An arginine stands out on a strand of the target, a DUF1653 domain-containing protein, offering a positive charge amid aromatic side chains. The binder is a nanobody, numbered sequentially along its chain. All structures and binding outcomes here are predictions from modeling, not measurements.

Target: MNKIPNGIYEHYKGKQYEVLGIVHHSETVEPLVLYKALYEIPQFGKDSLWVRPLKIFTENVMVNGKETPRFKFVRKK

Starting nanobody: QVKLEESGGGLVQAGGSLRLSCAASGSTDSIGLMGWFRQAPGKEREFVADIIIRDDRTYYADSVKGRFTIYRDNYKNTVYLQMNSLKPEDTAVYYCNALDSDPLEAYWGQGTQVTVSS

This is the structural model for those sequences.
Amino acid sequence: MNKIPNGIYEHYKGKQYEVLGIVHHSETVEPLVLYKALYEIPQFGKDSLWVRPLKIFTENVMVNGKETPRFKFVRKK
Amino acid sequence: QVKLEESGGGLVQAGGSLRLSCAASGSTDSIGLMGWFRQAPGKEREFVADIIIRDDRTYYADSVKGRFTIYRDNYKNTVYLQMNSLKPEDTAVYYCNALDSDPLEAYWGQGTQVTVSS
């Protein structure tokens, strides 16, 4: 099961996002994290909605030689 | 971090042309979109044009379609705005903008003044 809790997540660069759920690409069945930007993105306005593959959203990345979660769960909303 | 440096602004007569440049530097590997906004005195900053880095799709505000062209240089992380048939209402400070995809974060340049005289 590819599940993560809904709520506030923090990207390793410090920005926070609200995860709203897991959706699936209708052609490939790939699981995607649906998340909301909590600040304005100029071309897309406030509260814009974005997707990122679940695998990429939940993987670790190397930051200054240290394995770090790309997104860390902070709290439920 | 991403730094954006605009250039190419100036004074031009109506009907003339200018080319703006925006060079991106720093952590640019995940920038997915670059573009231009402008702000005239007493008005809100408004969208002008943008380009999607992965596939060069372009989008324009209605007020500039057919007169302005956005394009980029793949090797220099530089985006250009060719502005033709300039009108006095194009007078504004033009701001380069970039959107990082990881995380979703917008960056702005300092702005370059474009003044179109009649």
């Amino acid at each position: 099961m590819n599940k993560i809790p809904n709520g506030i997540y923090e990207h390793y660069k410090g920005k926070q996002y609200e995860v709203l759920g897991i959706v699936h690409h209708s052609e490939t069945v790939e699981p995607l994290v649906l998340y909301k930007a909590l600040y304005e993105i100029p071309q897309f306005g406030k509260d814009s909605l974005w997707v990122r593959p679940l695998k990429i959203f939940t993987e670790n990345v190397m930051v200054n030689g240290k394995e770090t979660p790309r997104f860390k769960f902070v709290r439920k909303k | 971090q991403v730094k954006l440096e605009e250039s190419g602004g100036g004074l031009v007569q109506a009907g003339g042309s200018l080319r703006l440049s925006c060079a991106a530097s720093g952590s640019t590997d995940s920038i997915g979109l670059m573009g231009w906004f402008r702000q005239a005195p007493g008005k809100e900053r408004e969208f002008v044009a943008d380009i999607i880095i992965r596939d060069d799709r372009t989008y324009y505000a209605d007020s500039v379609k057919g007169r302005f062209t956005i394009y980029r240089d793949n090797y220099k992380n530089t985006v250009y705005l060719q502005m033709n048939s300039l009108k006095p209402e194009d007078t504004a400070v033009y701001y380069c903008n970039a959107l990082d995809s990881d995380p979703l974060e917008a960056y702005w340049g300092q702005g370059t003044q474009v003044t179109v005289s009649s």

That arginine is the target's R52. The binder's CDR3 runs past it and along the target's H11, Y17 and W50, while framework residues meet the target's P42 and Q43. Every swap is in the binder, and each variant is compared with the template, the best design so far.

## Serine at 103

What does P103S do in CDR3? It is predicted to boost binding and becomes the template. Proline lies against the target's H11, K13, K15 and Y17. Serine keeps H11 and K13, and its backbone hydrogen-bonds to Y17 and Y39, plausibly helped by the amide hydrogen that proline lacks. Neighboring bonds shift too: the binder's D102 gains links to H11, Y12 and R52 but loses one to K13, and L104 loses its bond to Y17.

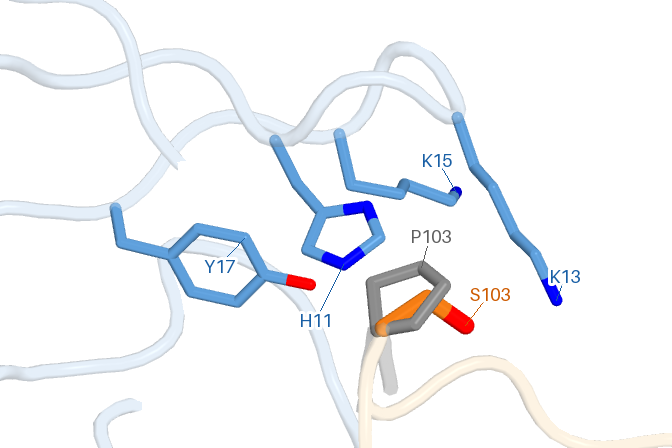
P103S near target H11, K13, K15 and Y17, with the old side chain gray, the new one orange and target residues blue. The close-ups each come from a single predicted structure, whose polar contacts are dashed; the text counts only contacts that most of the models share.

## Methionine at 33

How does L33M fare in CDR1? Predicted binding is essentially unchanged, so the template stays. Leucine touches the target's F44, and the longer methionine also reaches Q43, to no evident benefit.

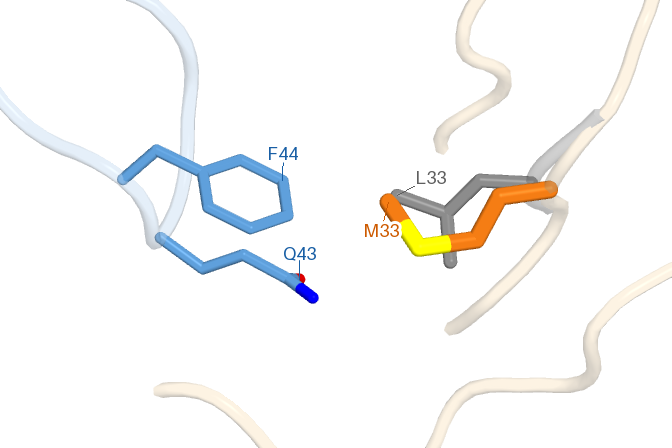
L33M beside target Q43 and F44.

## Asparagine at 102

What follows from D102N in CDR3? Computed binding goes down. Aspartate forms salt bridges with the target's R52 and R70, whereas neutral asparagine offers them only hydrogen bonds and loses side-chain contact with H11. The arginines appear to favor a negative charge.

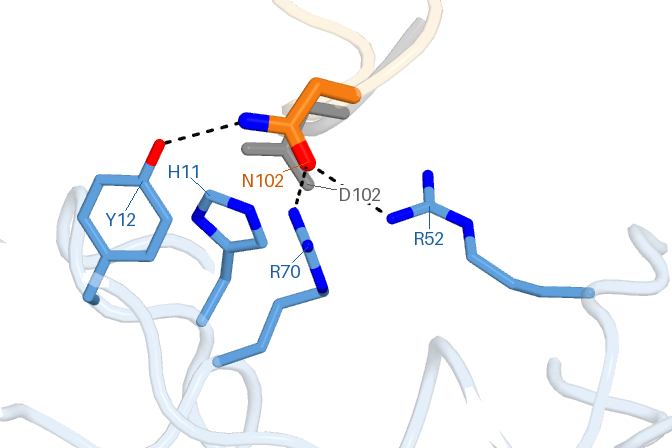
D102N among target H11, Y12, R52 and R70.

## Positions 33, 102 and 103

What about L33E+D102F+S103G? The result is a large predicted loss, with no reliable binding arrangement. The swaps put charge where leucine met the target's F44, remove the acid facing R52 and R70, and probably loosen CDR3. Their effects cannot be separated.

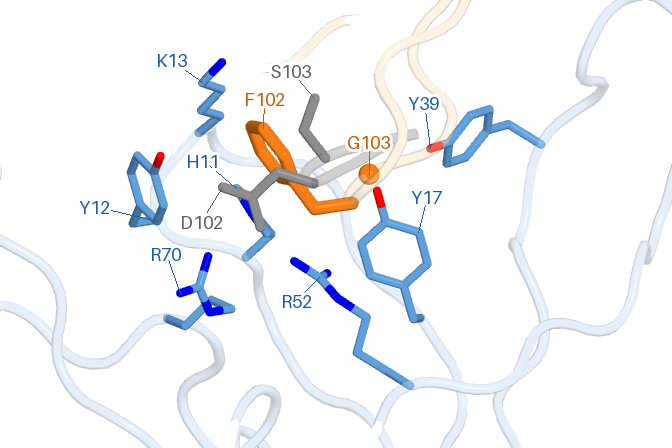
D102F+S103G overlaid on the template's pose, near target H11, K13, Y17, R52 and R70.

## Positions 101, 102 and 104

How does S101E+D102E+L104F compare? It is far inferior by the score, and its placement is uncertain. Glutamate adds charge at 101, beside the target's R52, and lengthens the acid at 102. Phenylalanine may crowd the space leucine fills among the target's Y17, Y35, I41 and W50, but no single cause is established.

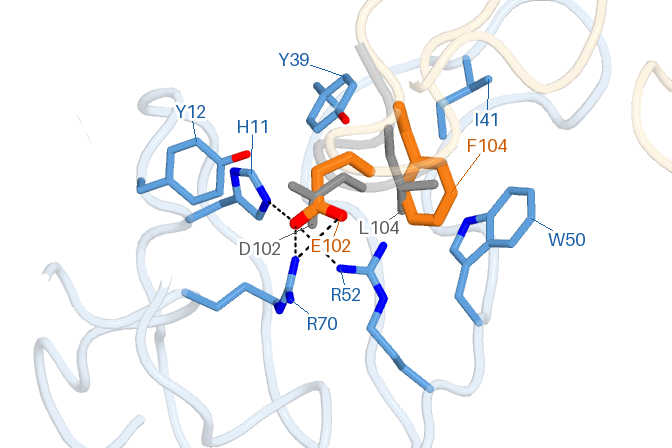
D102E+L104F with target Y39, I41, W50, R52 and R70.

## Alanine at 101

Does S101A matter? Computed binding holds about level, and serine is retained. Serine only grazes the target's R52, while alanine bonds to it through the backbone, and the binder's L99 picks up the target's F44. The hydroxyl seems dispensable.

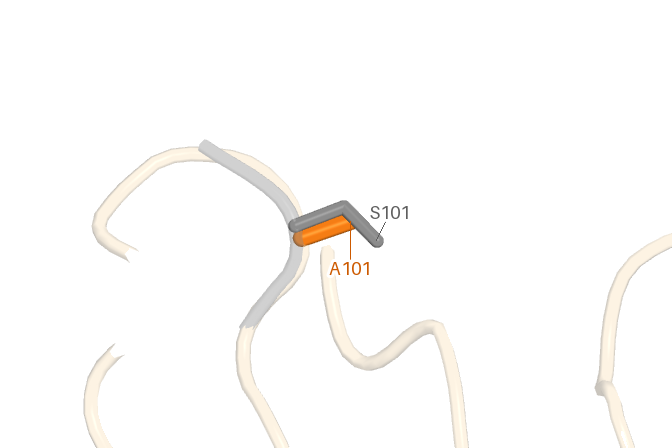
S101A, with no target residue close enough to draw.

## Isoleucine at 104

What happens with L104I in CDR3? Predicted binding is weaker. Both isomers nestle against the target's Y17, Y35, I41 and W50 and make a backbone bond to Y39. However, the binder's L99 loses the target's I41, and framework F47 loses Q43. Branching nearer the backbone may disturb the surrounding fit.

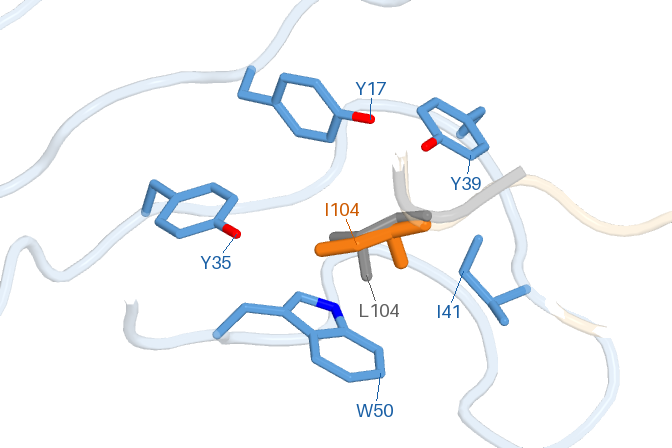
L104I among target Y17, Y35, Y39, I41 and W50.

## Positions 30, 97 and 104

Where does S30W+N97L+L104I lead? It is predicted to diminish binding. Position 30 in CDR1 stays peripheral, brushing the target's R70 instead of K13. In CDR3, position 97 trades a hydrogen bond to the target's Q43 for nonpolar contact with P42. I104 keeps leucine's contacts, but L99 again loses I41. L104I is unfavorable alone, so the other swaps' roles are unclear.

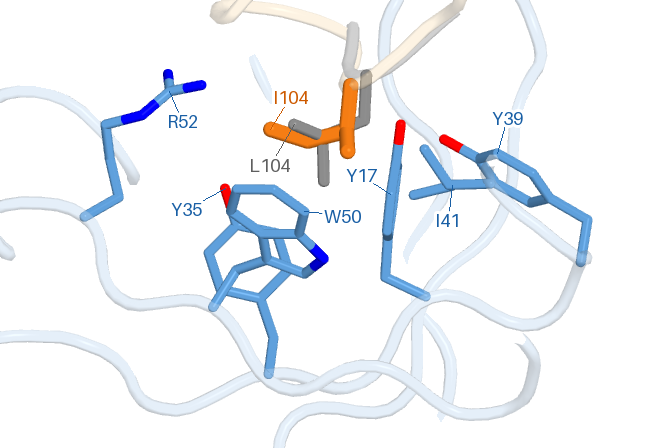
L104I in this variant, with target Y17, Y35, I41, W50 and R52.

## Positions 30, 101 and 102

What comes of S30T+S101E+D102N? Computed binding goes down sharply, leaving no dependable model of the complex. Both serines had only glancing contact with the target, while D102N removes the charge paired with R52 and R70. An acid at 101 apparently cannot compensate in this combination.

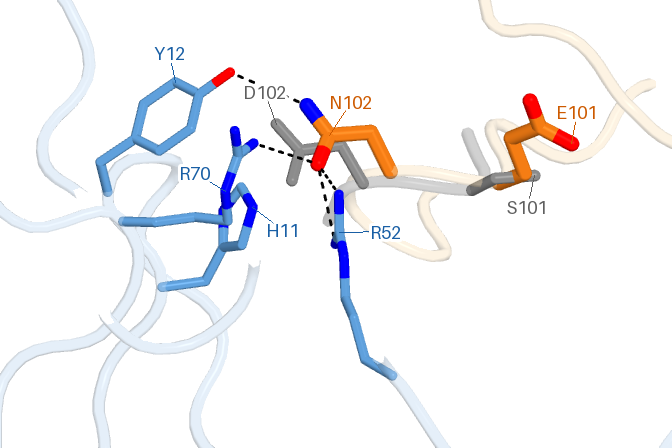
S101E+D102N near target H11, Y12, R52 and R70.

## Positions 50, 101 and 102

And D50T+S101D+D102K? Predicted binding is much weaker, and no convincing pose emerges. The binder's D50, in CDR2, only skims the target's Q43. Lysine at 102 would face R52 and R70 with a like charge, making repulsion a plausible contributor, though it is not tested alone.

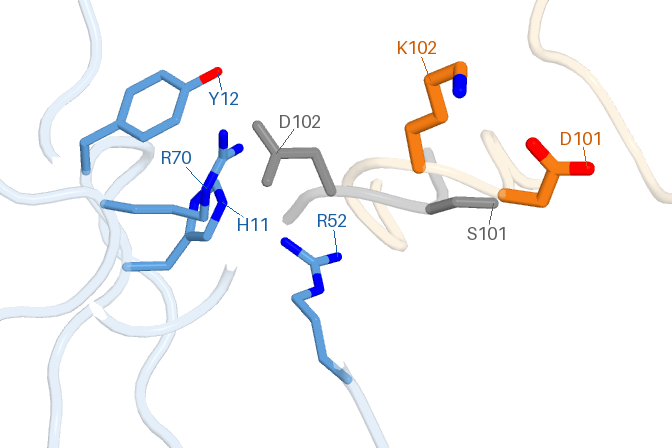
S101D+D102K near target H11, Y12, R52 and R70.

## Phenylalanine at 33

What is the effect of L33F? It is inferior by the score. Phenylalanine meets the target's F44 just as leucine does, so the contacts leave this loss unexplained.

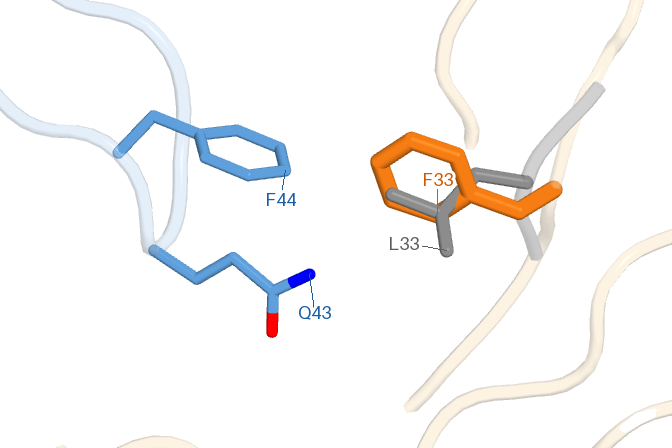
L33F beside target Q43 and F44.

## Positions 50, 100 and 102

How does D50H+D100W+D102M turn out? It brings a steep predicted loss and cannot be placed with confidence. Besides altering the light touch on the target's Q43, it removes the acids that pair with K13 (the binder's D100) and with R52 and R70 (D102). Losing these salt bridges together probably contributes.

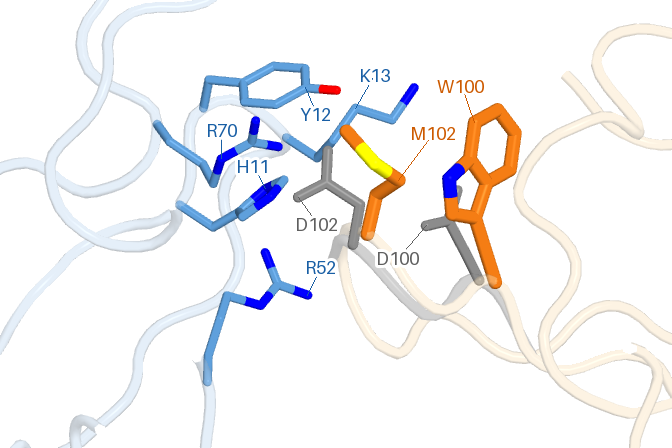
D100W+D102M with target H11, Y12, K13, R52 and R70.

## Aspartate at 103

What does S103D change? Predicted binding is stronger, and the template now carries D103. Like serine, aspartate rests against the target's H11 and K13, with backbone bonds to Y17 and Y39. The contacts show no difference, though a negative charge may suit the nearby lysines K13 and K15.

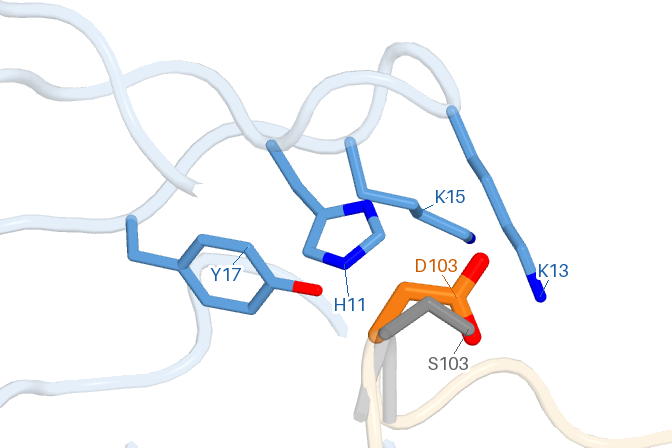
S103D near target H11, K13, K15 and Y17.

## Methionine at 104

How does L104M perform? It is predicted to diminish binding greatly. Methionine keeps the target's I41 and W50 and leans on Y39, but gives up Y17, Y35 and the backbone bond to Y39. An unbranched chain seems to fill this hollow less well than leucine.

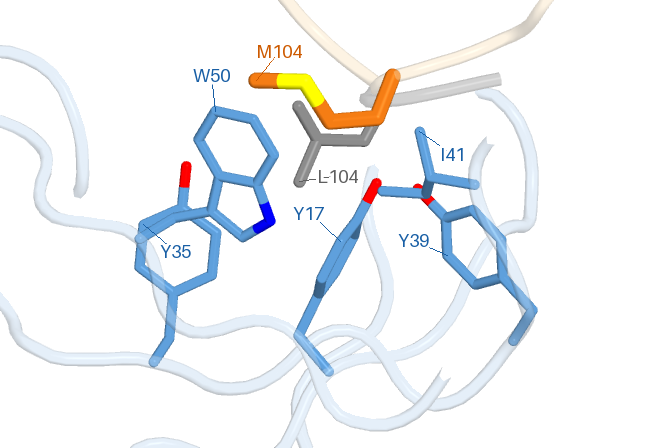
L104M among target Y17, Y35, Y39, I41 and W50.

## Leucine at 102

What results from D102L? Computed binding goes down a long way. Leucine resembles aspartate in shape but is nonpolar. It retains a backbone bond and surface contact with the target's R52, while the salt bridges and the links to H11 and Y12 vanish. A new salt bridge from the binder's D103 to K13 does not offset this.

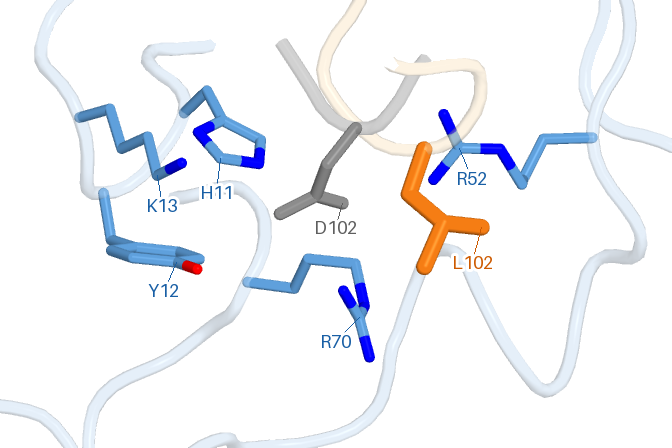
D102L with target H11, Y12, K13, R52 and R70.

## Positions 55, 57 and 102

What does D55N+R57S+D102E bring? It yields a predicted gain, and all three swaps are kept. Positions 55 and 57 in CDR2 have no lasting target contact before or after. Glutamate preserves the salt bridges to the target's R52 and R70 and the bonds to H11, and lies against Y12 instead of hydrogen-bonding to it. Its reach may help, but no variant isolates it, and it also appeared in the unfavorable S101E+D102E+L104F.

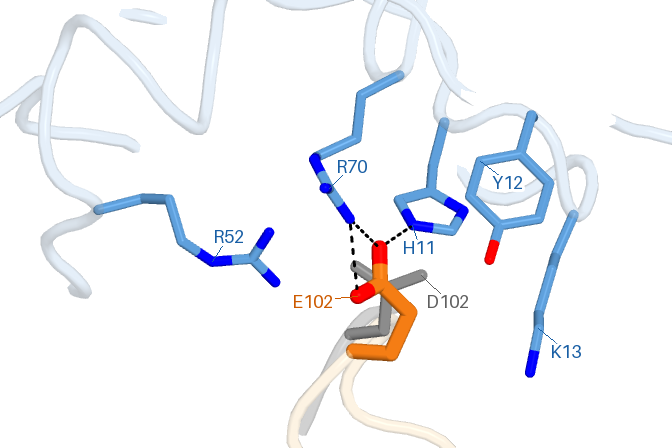
D102E with target H11, Y12, K13, R52 and R70.

## What the target wants

The best design carries D55N+R57S+D102E+P103D. Its predicted binding is far stronger than the starting nanobody's, and its interface is modeled with confidence.

Final nanobody: QVKLEESGGGLVQAGGSLRLSCAASGSTDSIGLMGWFRQAPGKEREFVADIIIRNDSTYYADSVKGRFTIYRDNYKNTVYLQMNSLKPEDTAVYYCNALDSEDLEAYWGQGTQVTVSS

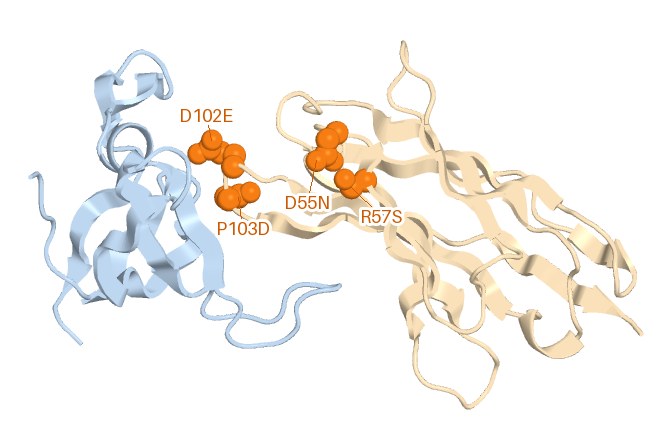
The final complex, with the target pale blue, the binder pale orange and side chains that differ from the start as orange spheres.

The predictions favor an interface carried by CDR3. Binder position 102 wants an acid facing the target's R52 and R70. Position 103 does best with aspartate, near K13 and with its backbone bonded to Y17 and Y39. Position 104 prefers leucine against Y17, I41 and W50.

Around this core, the binder's D100 and E105 pair with the target's K13 and K15, while N97, L99 and framework aromatics hold the loop from I41 to F44. These supporting positions are not tested singly. Serine or alanine serves at 101, and leucine or methionine at 33.

The predictions argue against a neutral residue at 102, proline at 103, isoleucine or methionine at 104, and phenylalanine at 33. Lysine at 102 and acids at 101 also look risky, though they appear only in combinations.